The target was a GIY-YIG domain-containing protein from the Bacteroidota/Chlorobiota group: MFDELEKYKQKDHFFFMGEEEEIYSVCNAPRAESGVYIVYALQGGGIELVYIGSSGKVNNKGKIRHQLGGLYDEIVGLHMFAKETRKKSLGQKLKAEKIEALDVYWYVTLDSENKDIPLFVKATIMQRFYEMSGRLPRWNKEF

The starting design was an 83-residue minibinder: QKEEEAFEQAKKRIILLGLSVLLKNPGKLSPKVIKEFRKALLKFANSKAKDDEEYKKARKRLEKIVKKDFPPYEKEFEKAFKQ

Here is the predicted structure of the unmutated complex.
Amino acid sequence: MFDELEKYKQKDHFFFMGEEEEIYSVCNAPRAESGVYIVYALQGGGIELVYIGSSGKVNNKGKIRHQLGGLYDEIVGLHMFAKETRKKSLGQKLKAEKIEALDVYWYVTLDSENKDIPLFVKATIMQRFYEMSGRLPRWNKEF
Amino acid sequence: QKEEEAFEQAKKRIILLGLSVLLKNPGKLSPKVIKEFRKALLKFANSKAKDDEEYKKARKRLEKIVKKDFPPYEKEFEKAFKQ
């Protein structure tokens, strides 16, 4: 969907279906790496991009500031939801919205080969989504 | 890279088919059968490379469940797996 993400060598995805699974048991994102992630909701036989997120920063000395737990913690910590709603289980949230599964893609954008700031990459793909659809992903309240 | 992309797209088609079957299933099947199908589908969905033992096992399990418990959909799954 986003051709610019194809260049990243360290990338993968995983599915979460709720019920008897916890997201921490299926999330394969790295704990010590920084980059972006995209959440797709599988619902009613279709796929909707519902969230674009990132983890990691670069400071004014050029140092990479990996957030503790990296991409893994950002995803498993449910930062795609508002803090007040994180207390409910992810399975309960998906059931309430009639979402059958999530397909979560992640990309390491800061490594030995690529020095792309996660927030910049996030903003770039957010802008492309806005151009294609005229809105933000429905879980990105504002940007 | 092209091979992996094609594999992932073929796998996604199977996952979408499986989810659609769960939606259309009227409730004639027992909760146990539905639960086992969901588990098999999830394991298949999160399996990796085409030559991985986990993928091969998950695919076989899913095919077996479809053949036994979801016969009307067997043809659609066979077509999807051929991709």
């Amino acid at each position: 969907m986003f051709d610019e993400l194809e260049k990243y060598k360290q990338k993968d995805h995983f599915f979460f279906m709720g019920e008897e699974e916890e997201i921490y048991s299926v999330c394969n994102a790295p704990r010590a790496e920084s980059g972006v992630y995209i959440v797709y909701a599988l619902q009613g036989g279709g796929i909707e991009l519902v969230y674009i997120g990132s983890s990691g920063k670069v400071n004014n000395k050029g140092k990479i500031r990996h957030q503790l737990g990296g991409l893994y913690d950002e995803i498993v910590g449910l930062h795609m939801f508002a803090k007040e709603t994180r207390k409910k289980s992810l399975g309960q949230k998906l059931k309430a919205e009639k979402i059958e599964a999530l397909d979560v893609y992640w990309y390491v954008t800061l490594d030995s080969e690529n020095k792309d700031i996660p927030l910049f990459v996030k903003a770039t793909i957010m802008q492309r989504f806005y151009e294609m659809s005229g809105r933000l992903p429905r879980w990105n309240k504002e940007f | 890279q092209k091979e992996e992309e094609a594999f992932e797209q073929a796998k996604k088609r199977i996952i979408l088919l499986g989810l659609s079957v769960l939606l259309k299933n009227p409730g004639k099947l027992s909760p146990k059968v539905i639960k086992e199908f969901r588990k098999a589908l999830l394991k298949f969905a999160n399996s990796k490379a085409k030559d991985d033992e986990e993928y091969k096992k998950a695919r076989k399990r899913l095919e077996k469940i479809v053949k036994k418990d979801f016969p009307p959909y067997e043809k659609e799954f066979e077509k999807a797996f051929k991709q």

The site on the target included a strand running from Asp12 to Phe16, further strand residues such as Leu42, Ile47 and Glu100, and the helical Val26. Loops supplied Met17, Gly44, Gly45 and an acidic stretch from Glu19 to Glu21. The starting binder could not be placed on the target with confidence. All structures and binding effects described here were predicted by computation, and none was measured. Each trial mutated the best binder so far, called the parent sequence.

## Trial 1: positions 12, 16 and 42

Mutating lysine 12 to alanine and leucine 16 to isoleucine in the binder's first helix, together with leucine 42 to tyrosine in its second, lowered computed binding. Neither parent nor variant had a reliable bound arrangement, so contacts offered no explanation, and no single mutation could be blamed.

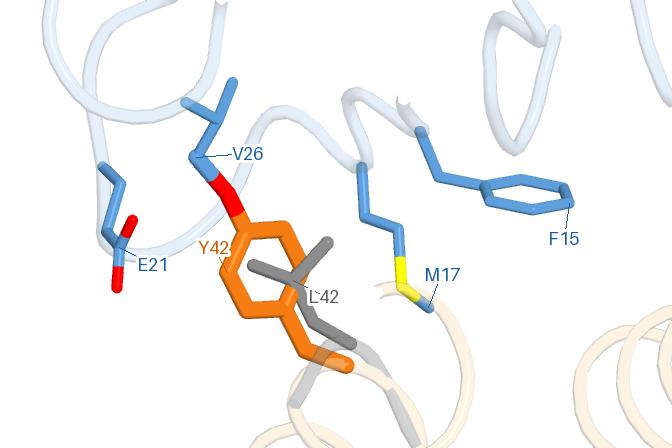
Binder leucine 42 to tyrosine, with the old side chain in gray, the new one in orange, and target Phe15, Met17, Glu21 and Val26 in blue. Throughout, dashed lines are the polar contacts of just the one model drawn; the text follows the consensus of the predictions, so the two can differ.

## Trial 2: position 1

Glutamine 1 to isoleucine left computed binding essentially unchanged. Ile1, at the binder's amino terminus, made no lasting contact with the target, so the added hydrophobic surface apparently found no partner. Gln1 was retained.

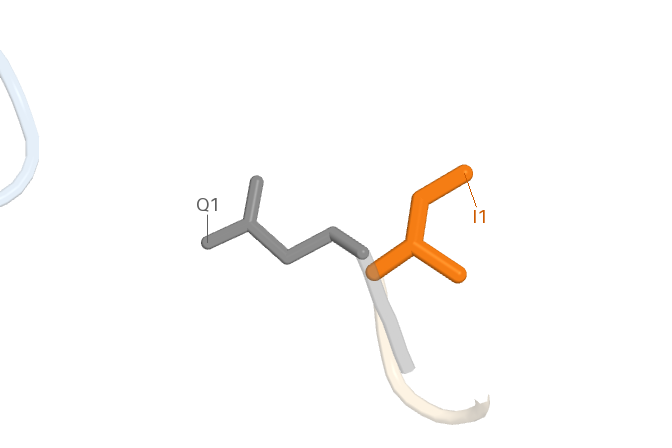
Glutamine 1 to isoleucine, with the old binder superimposed on the new pose and no target residue close enough to draw.

## Trial 3: position 45

Alanine 45 to isoleucine, in the second helix, had a negative predicted effect. Isoleucine is bulkier than alanine and less favorable in a helix, but with the binder's placement still uncertain, neither cause could be established. The parent sequence was kept.

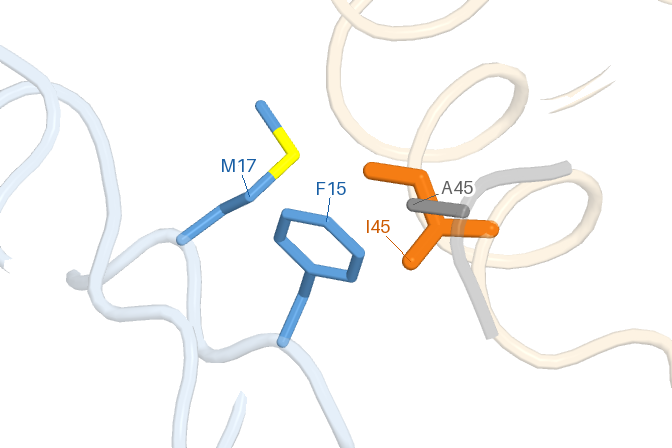
Alanine 45 to isoleucine, shown with target Phe15 and Met17.

## Trial 4: position 41

Computed binding went down on mutating leucine 41 to histidine. A polar ring replaced an aliphatic side chain in the second helix, but there was no dependable model of either complex to show what this disturbed. Leu41 stayed.

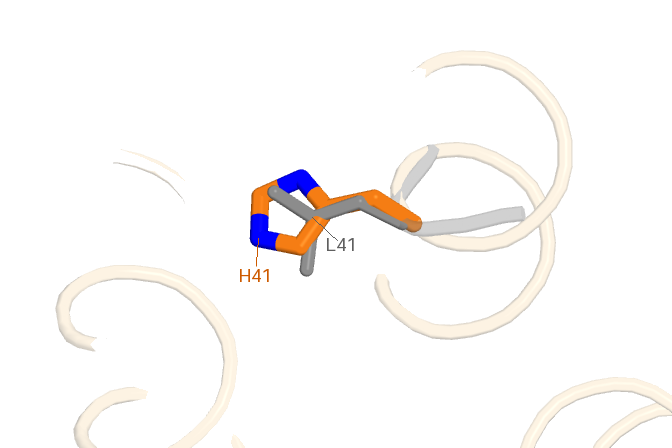
Leucine 41 to histidine, with the old binder overlaid on the new pose and no target residue within drawing range.

## Trial 5: positions 23, 45 and 48

Leucine 23 to tyrosine in the first helix, alanine 45 to aspartate in the second and lysine 48 to serine in the following loop together had a negative predicted effect. The binding mode remained unresolved, and the individual contributions could not be separated. All three were discarded.

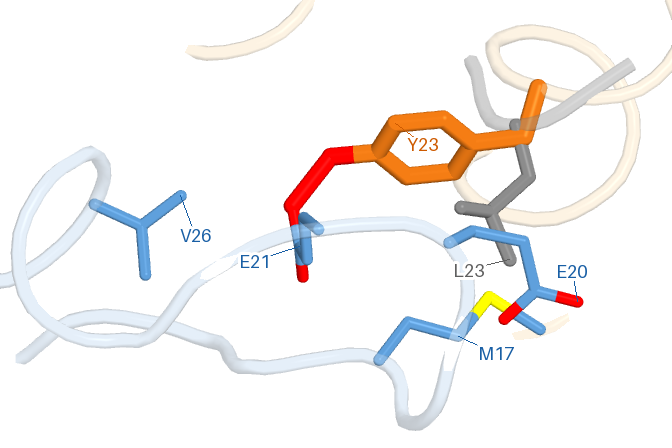
Leucine 23 to tyrosine, with the old binder superimposed on the new pose beside target Met17, Glu20, Glu21 and Val26.

## Trial 6: position 15

Isoleucine 15 to valine, in the first helix, raised computed binding. The binder now took up a defined position, with Val15 resting against target Phe15. Valine keeps the branched, hydrophobic character of isoleucine with one carbon fewer, and the smaller side chain may have let the helix settle against the aromatic ring. This variant became the parent sequence.

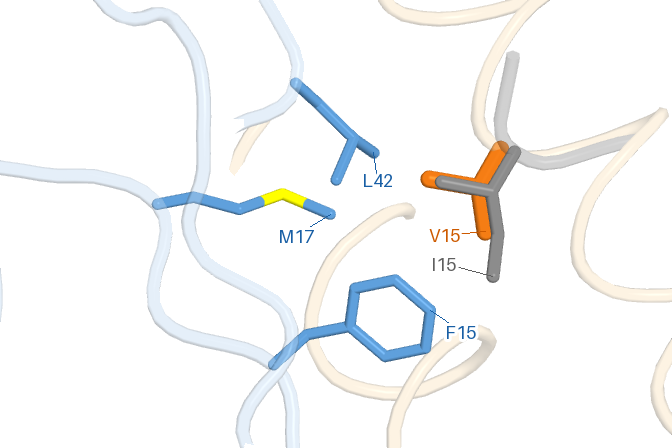
Binder isoleucine 15 to valine, shown with target Phe15, Met17 and Leu42.

## Trial 7: position 46

For asparagine 46 to tyrosine, in the second helix, the predicted effect was strongly negative. In the parent sequence, Asn46 lay against target Phe15 and formed a hydrogen bond to its backbone. With tyrosine, the binder could no longer be placed reliably. The large ring probably could not fit where the short amide had reached the strand, and the mutation was dropped.

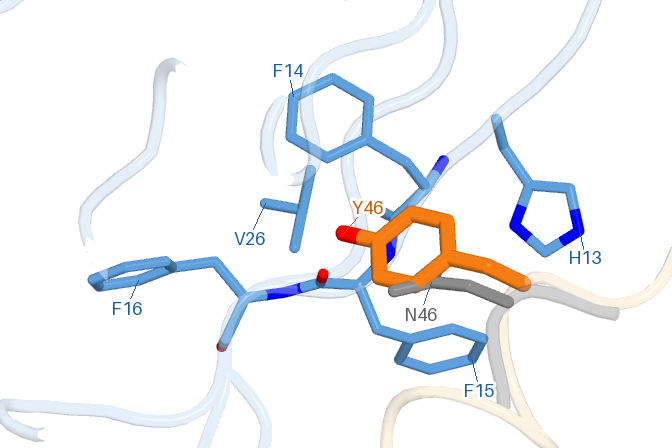
Asparagine 46 to tyrosine, with the variant overlaid on the earlier pose beside target His13 to Phe16 and Val26.

## Trial 8: position 46

Asparagine 46 to aspartate sent computed binding sharply down. The parent's arrangement, including the hydrogen bond to target Phe15, gave way to an uncertain one. Aspartate is nearly the size of asparagine, so bulk was an unlikely cause. More plausibly, the site needed the amide's hydrogen-bond donor or could not accommodate a negative charge. Asn46 was kept.

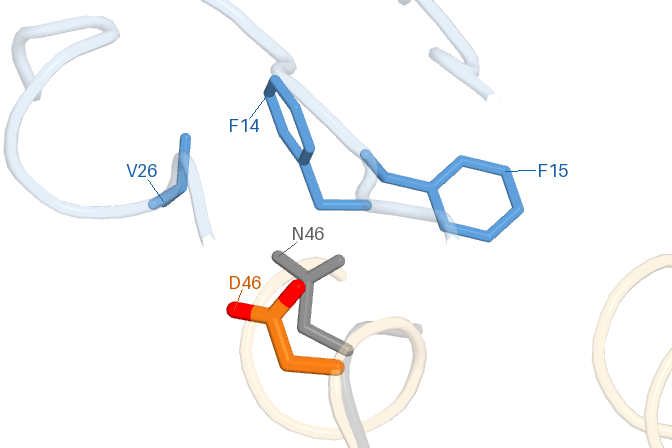
Asparagine 46 to aspartate, with the variant superimposed on the earlier pose near target Phe14, Phe15 and Val26.

## Trial 9: position 16

The predicted effect of leucine 16 to methionine, in the first helix, was positive. Leu16 had touched target Leu42 and Ile47; Met16 kept those partners and also reached target Gly45 and Gly46. Glycines leave the backbone accessible, and a longer, unbranched side chain seemed well suited to lying across such a surface. Met16 was carried forward.

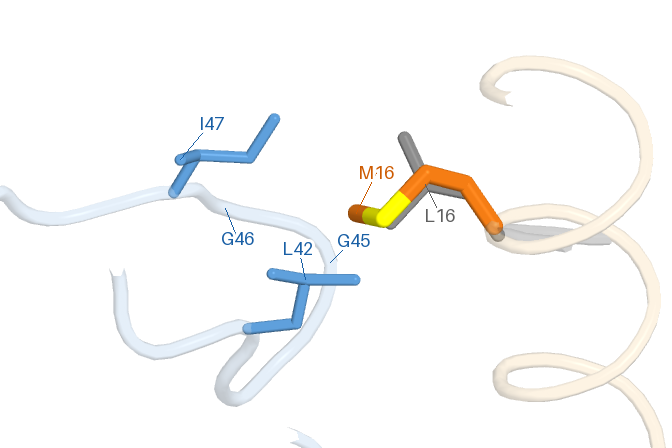
Leucine 16 to methionine, shown with target Leu42, Gly45, Gly46 and Ile47.

## Trial 10: position 52

Computed binding went up with aspartate 52 to methionine, in the third helix. Neither residue touched the target consistently, so the contacts did not explain the gain. An indirect effect on the binder's fold or overall charge was possible. Met52 joined the parent sequence.

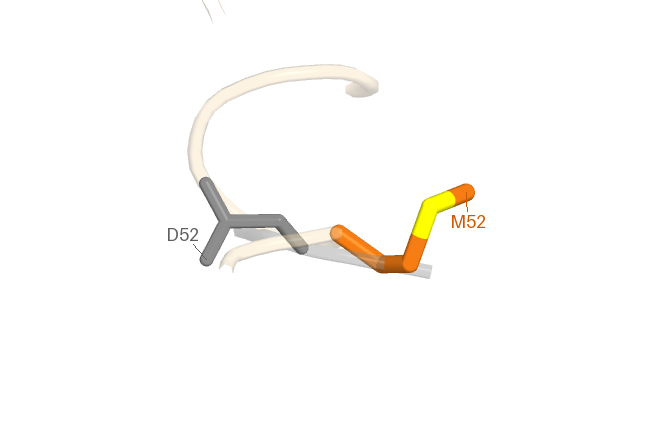
Aspartate 52 to methionine, with no target residue near enough to appear.

## Trial 11: position 11

Lysine 11 to histidine, in the first helix, had a large negative predicted effect. Lys11 had only grazed target His13, and His11 made similarly slight contact with target Phe15. One helical turn away, however, binder Glu8 lost its packing against target His13. The cost may therefore have come from disturbing a neighbor more than from the residue's own contacts. Lys11 remained.

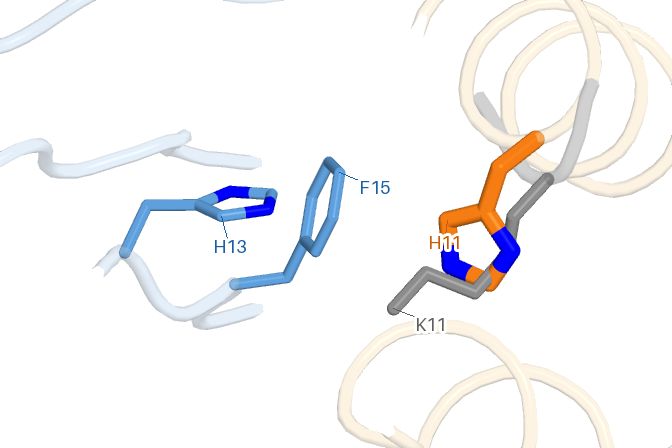
Lysine 11 to histidine, shown with target His13 and Phe15.

## Trial 12: position 46

Asparagine 46 to aspartate, now in a parent sequence carrying Met16 and Met52, again lowered computed binding steeply. Here Asn46 had contacted target Phe14 as well as Phe15, with its backbone hydrogen bond intact, whereas the aspartate variant had no well-defined placement. The intervening gains evidently had not made the amide dispensable, and it was retained.

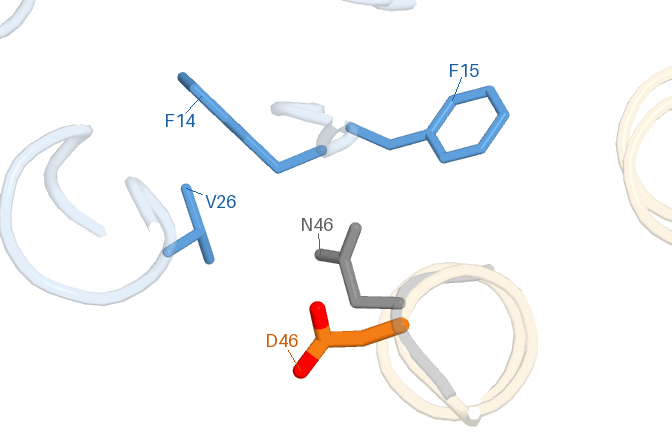
Asparagine 46 to aspartate, with the variant overlaid on the earlier pose alongside target Phe14, Phe15 and Val26.

## Trial 13: position 23

Mutating leucine 23 to arginine, in the first helix, increased computed binding. Leu23 had leaned against target Glu100 without being able to complement its charge. Arg23 preserved that packing, formed a salt bridge with the carboxylate and reached target Gly44. These additions apparently outweighed the loss of contact between binder Met16 and target Ile47. The mutation was adopted.

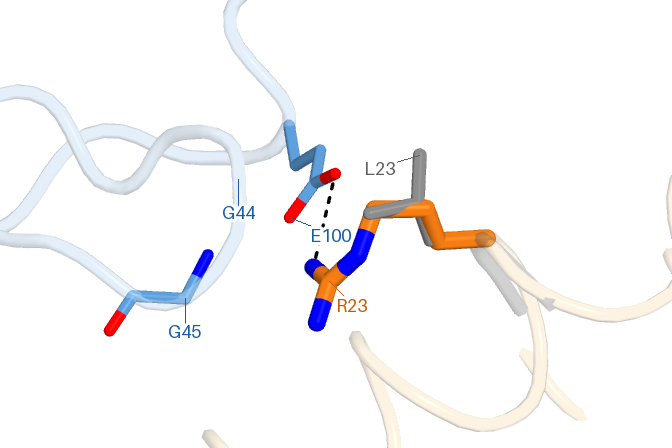
Leucine 23 to arginine, shown with target Gly44, Gly45 and Glu100.

## Trial 14: positions 12, 29 and 50

Lysine 12 to leucine in the first helix, combined with leucine 29 to lysine and lysine 50 to tyrosine in loops, had a positive predicted effect. Position 12 exchanged a salt bridge with target Asp103 for hydrophobic packing against target Phe15 and Ile47. Position 29 had no persistent target contact before or after, and position 50 went from none to a glancing touch on target Asp12. Binder Met16 also regained target Ile47.

Leu12 offered the most direct explanation, since covering nonpolar surface can be worth more than a salt bridge, but no variant tested it alone. All three mutations entered the parent sequence.

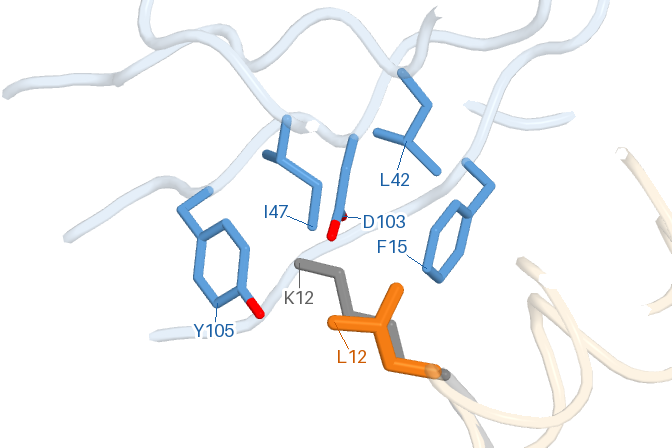
Lysine 12 to leucine, shown with target Phe15, Leu42, Ile47, Asp103 and Tyr105.

## Trial 15: position 46

With asparagine 46 to valine, computed binding fell a long way. Valine has no polar side-chain group to bond with the backbone of target Phe15, and it also failed to maintain the packing against target Phe14 and Phe15. Elsewhere, binder Leu19 and Arg38 lost target Met17, binder Leu42 lost target Phe15, and binder Glu5 approached the like-charged target Glu6. This spread suggested that Asn46 helped to position both helices. The variant was discarded.

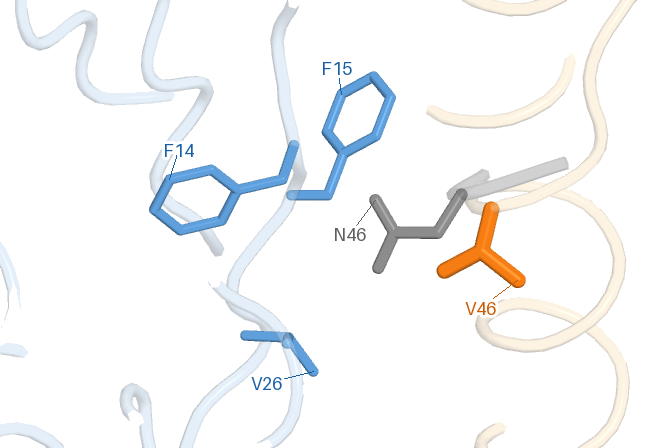
Asparagine 46 to valine, shown with target Phe14, Phe15 and Val26.

## Trial 16: position 46

Asparagine 46 to phenylalanine had a strongly negative predicted effect. The ring packed against target Phe14 and Val26, but the contact and hydrogen bond with target Phe15 were gone. Binder Leu19 again lost target Met17, and binder Glu5 again came near target Glu6. Hydrophobic contact thus appeared to be a poor substitute for the amide's directional bond, and the parent sequence stood.

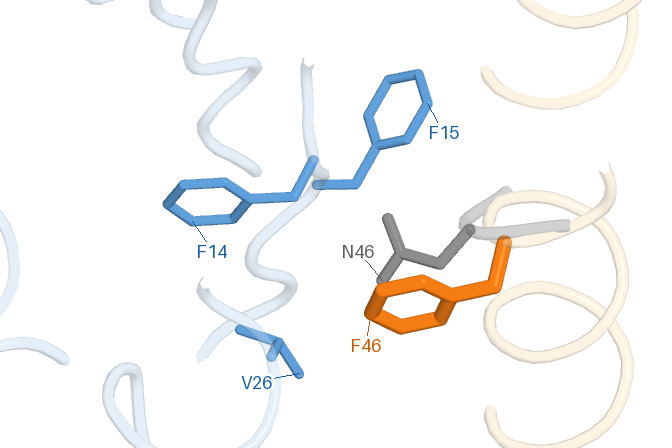
Asparagine 46 to phenylalanine, shown with target Phe14, Phe15 and Val26.

## The final design and the target's preferences

The best design was that of trial 14: QKEEEAFEQAKLRIVMLGLSVLRKNPGKKSPKVIKEFRKALLKFANSKAYDMEEYKKARKRLEKIVKKDFPPYEKEFEKAFKQ

It differed from the start by Leu12, Val15, Met16, Arg23, Lys29, Tyr50 and Met52. Its computed binding was far higher, and its interface was predicted with confidence.

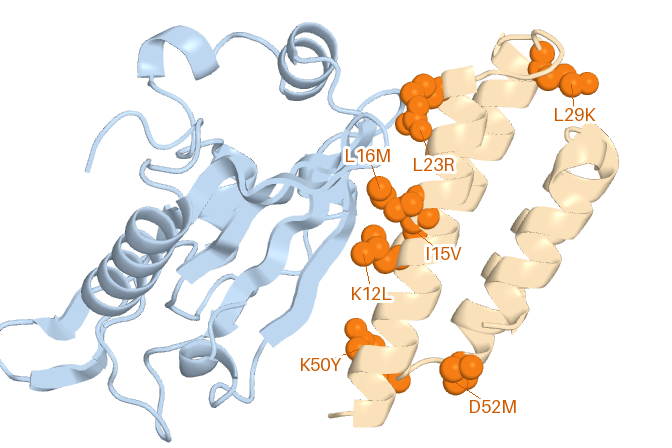
The final complex, with the target in pale blue, the binder in pale orange and the side chains that differ from the start as orange spheres.

The predictions favored a hydrophobic face, built from two binder helices, over target Phe15, Met17, Leu42 and Ile47. On the first helix this meant Leu12, a compact Val15, a flexible Met16 and Leu19; on the second, Leu41, Leu42 and a small Ala45. Histidine at 41 and isoleucine at 45 were each disfavored, although only in the starting design, whose placement was uncertain.

Around this face, the predictions favored polar and complementary charged partners. Binder Arg23 paired with target Glu100, binder Lys35 with target Glu20, and binder Lys48 with target Asp12, while binder Glu8 and Lys48 formed hydrogen bonds to target His13. Of these, only Arg23 was tested by a single mutation.

The clearest predicted preference was for asparagine at binder position 46, a small, neutral amide bonded to the backbone of target Phe15. The mutations most strongly disfavored were histidine in place of binder Lys11 and every replacement tried for Asn46, whether acidic, branched or aromatic.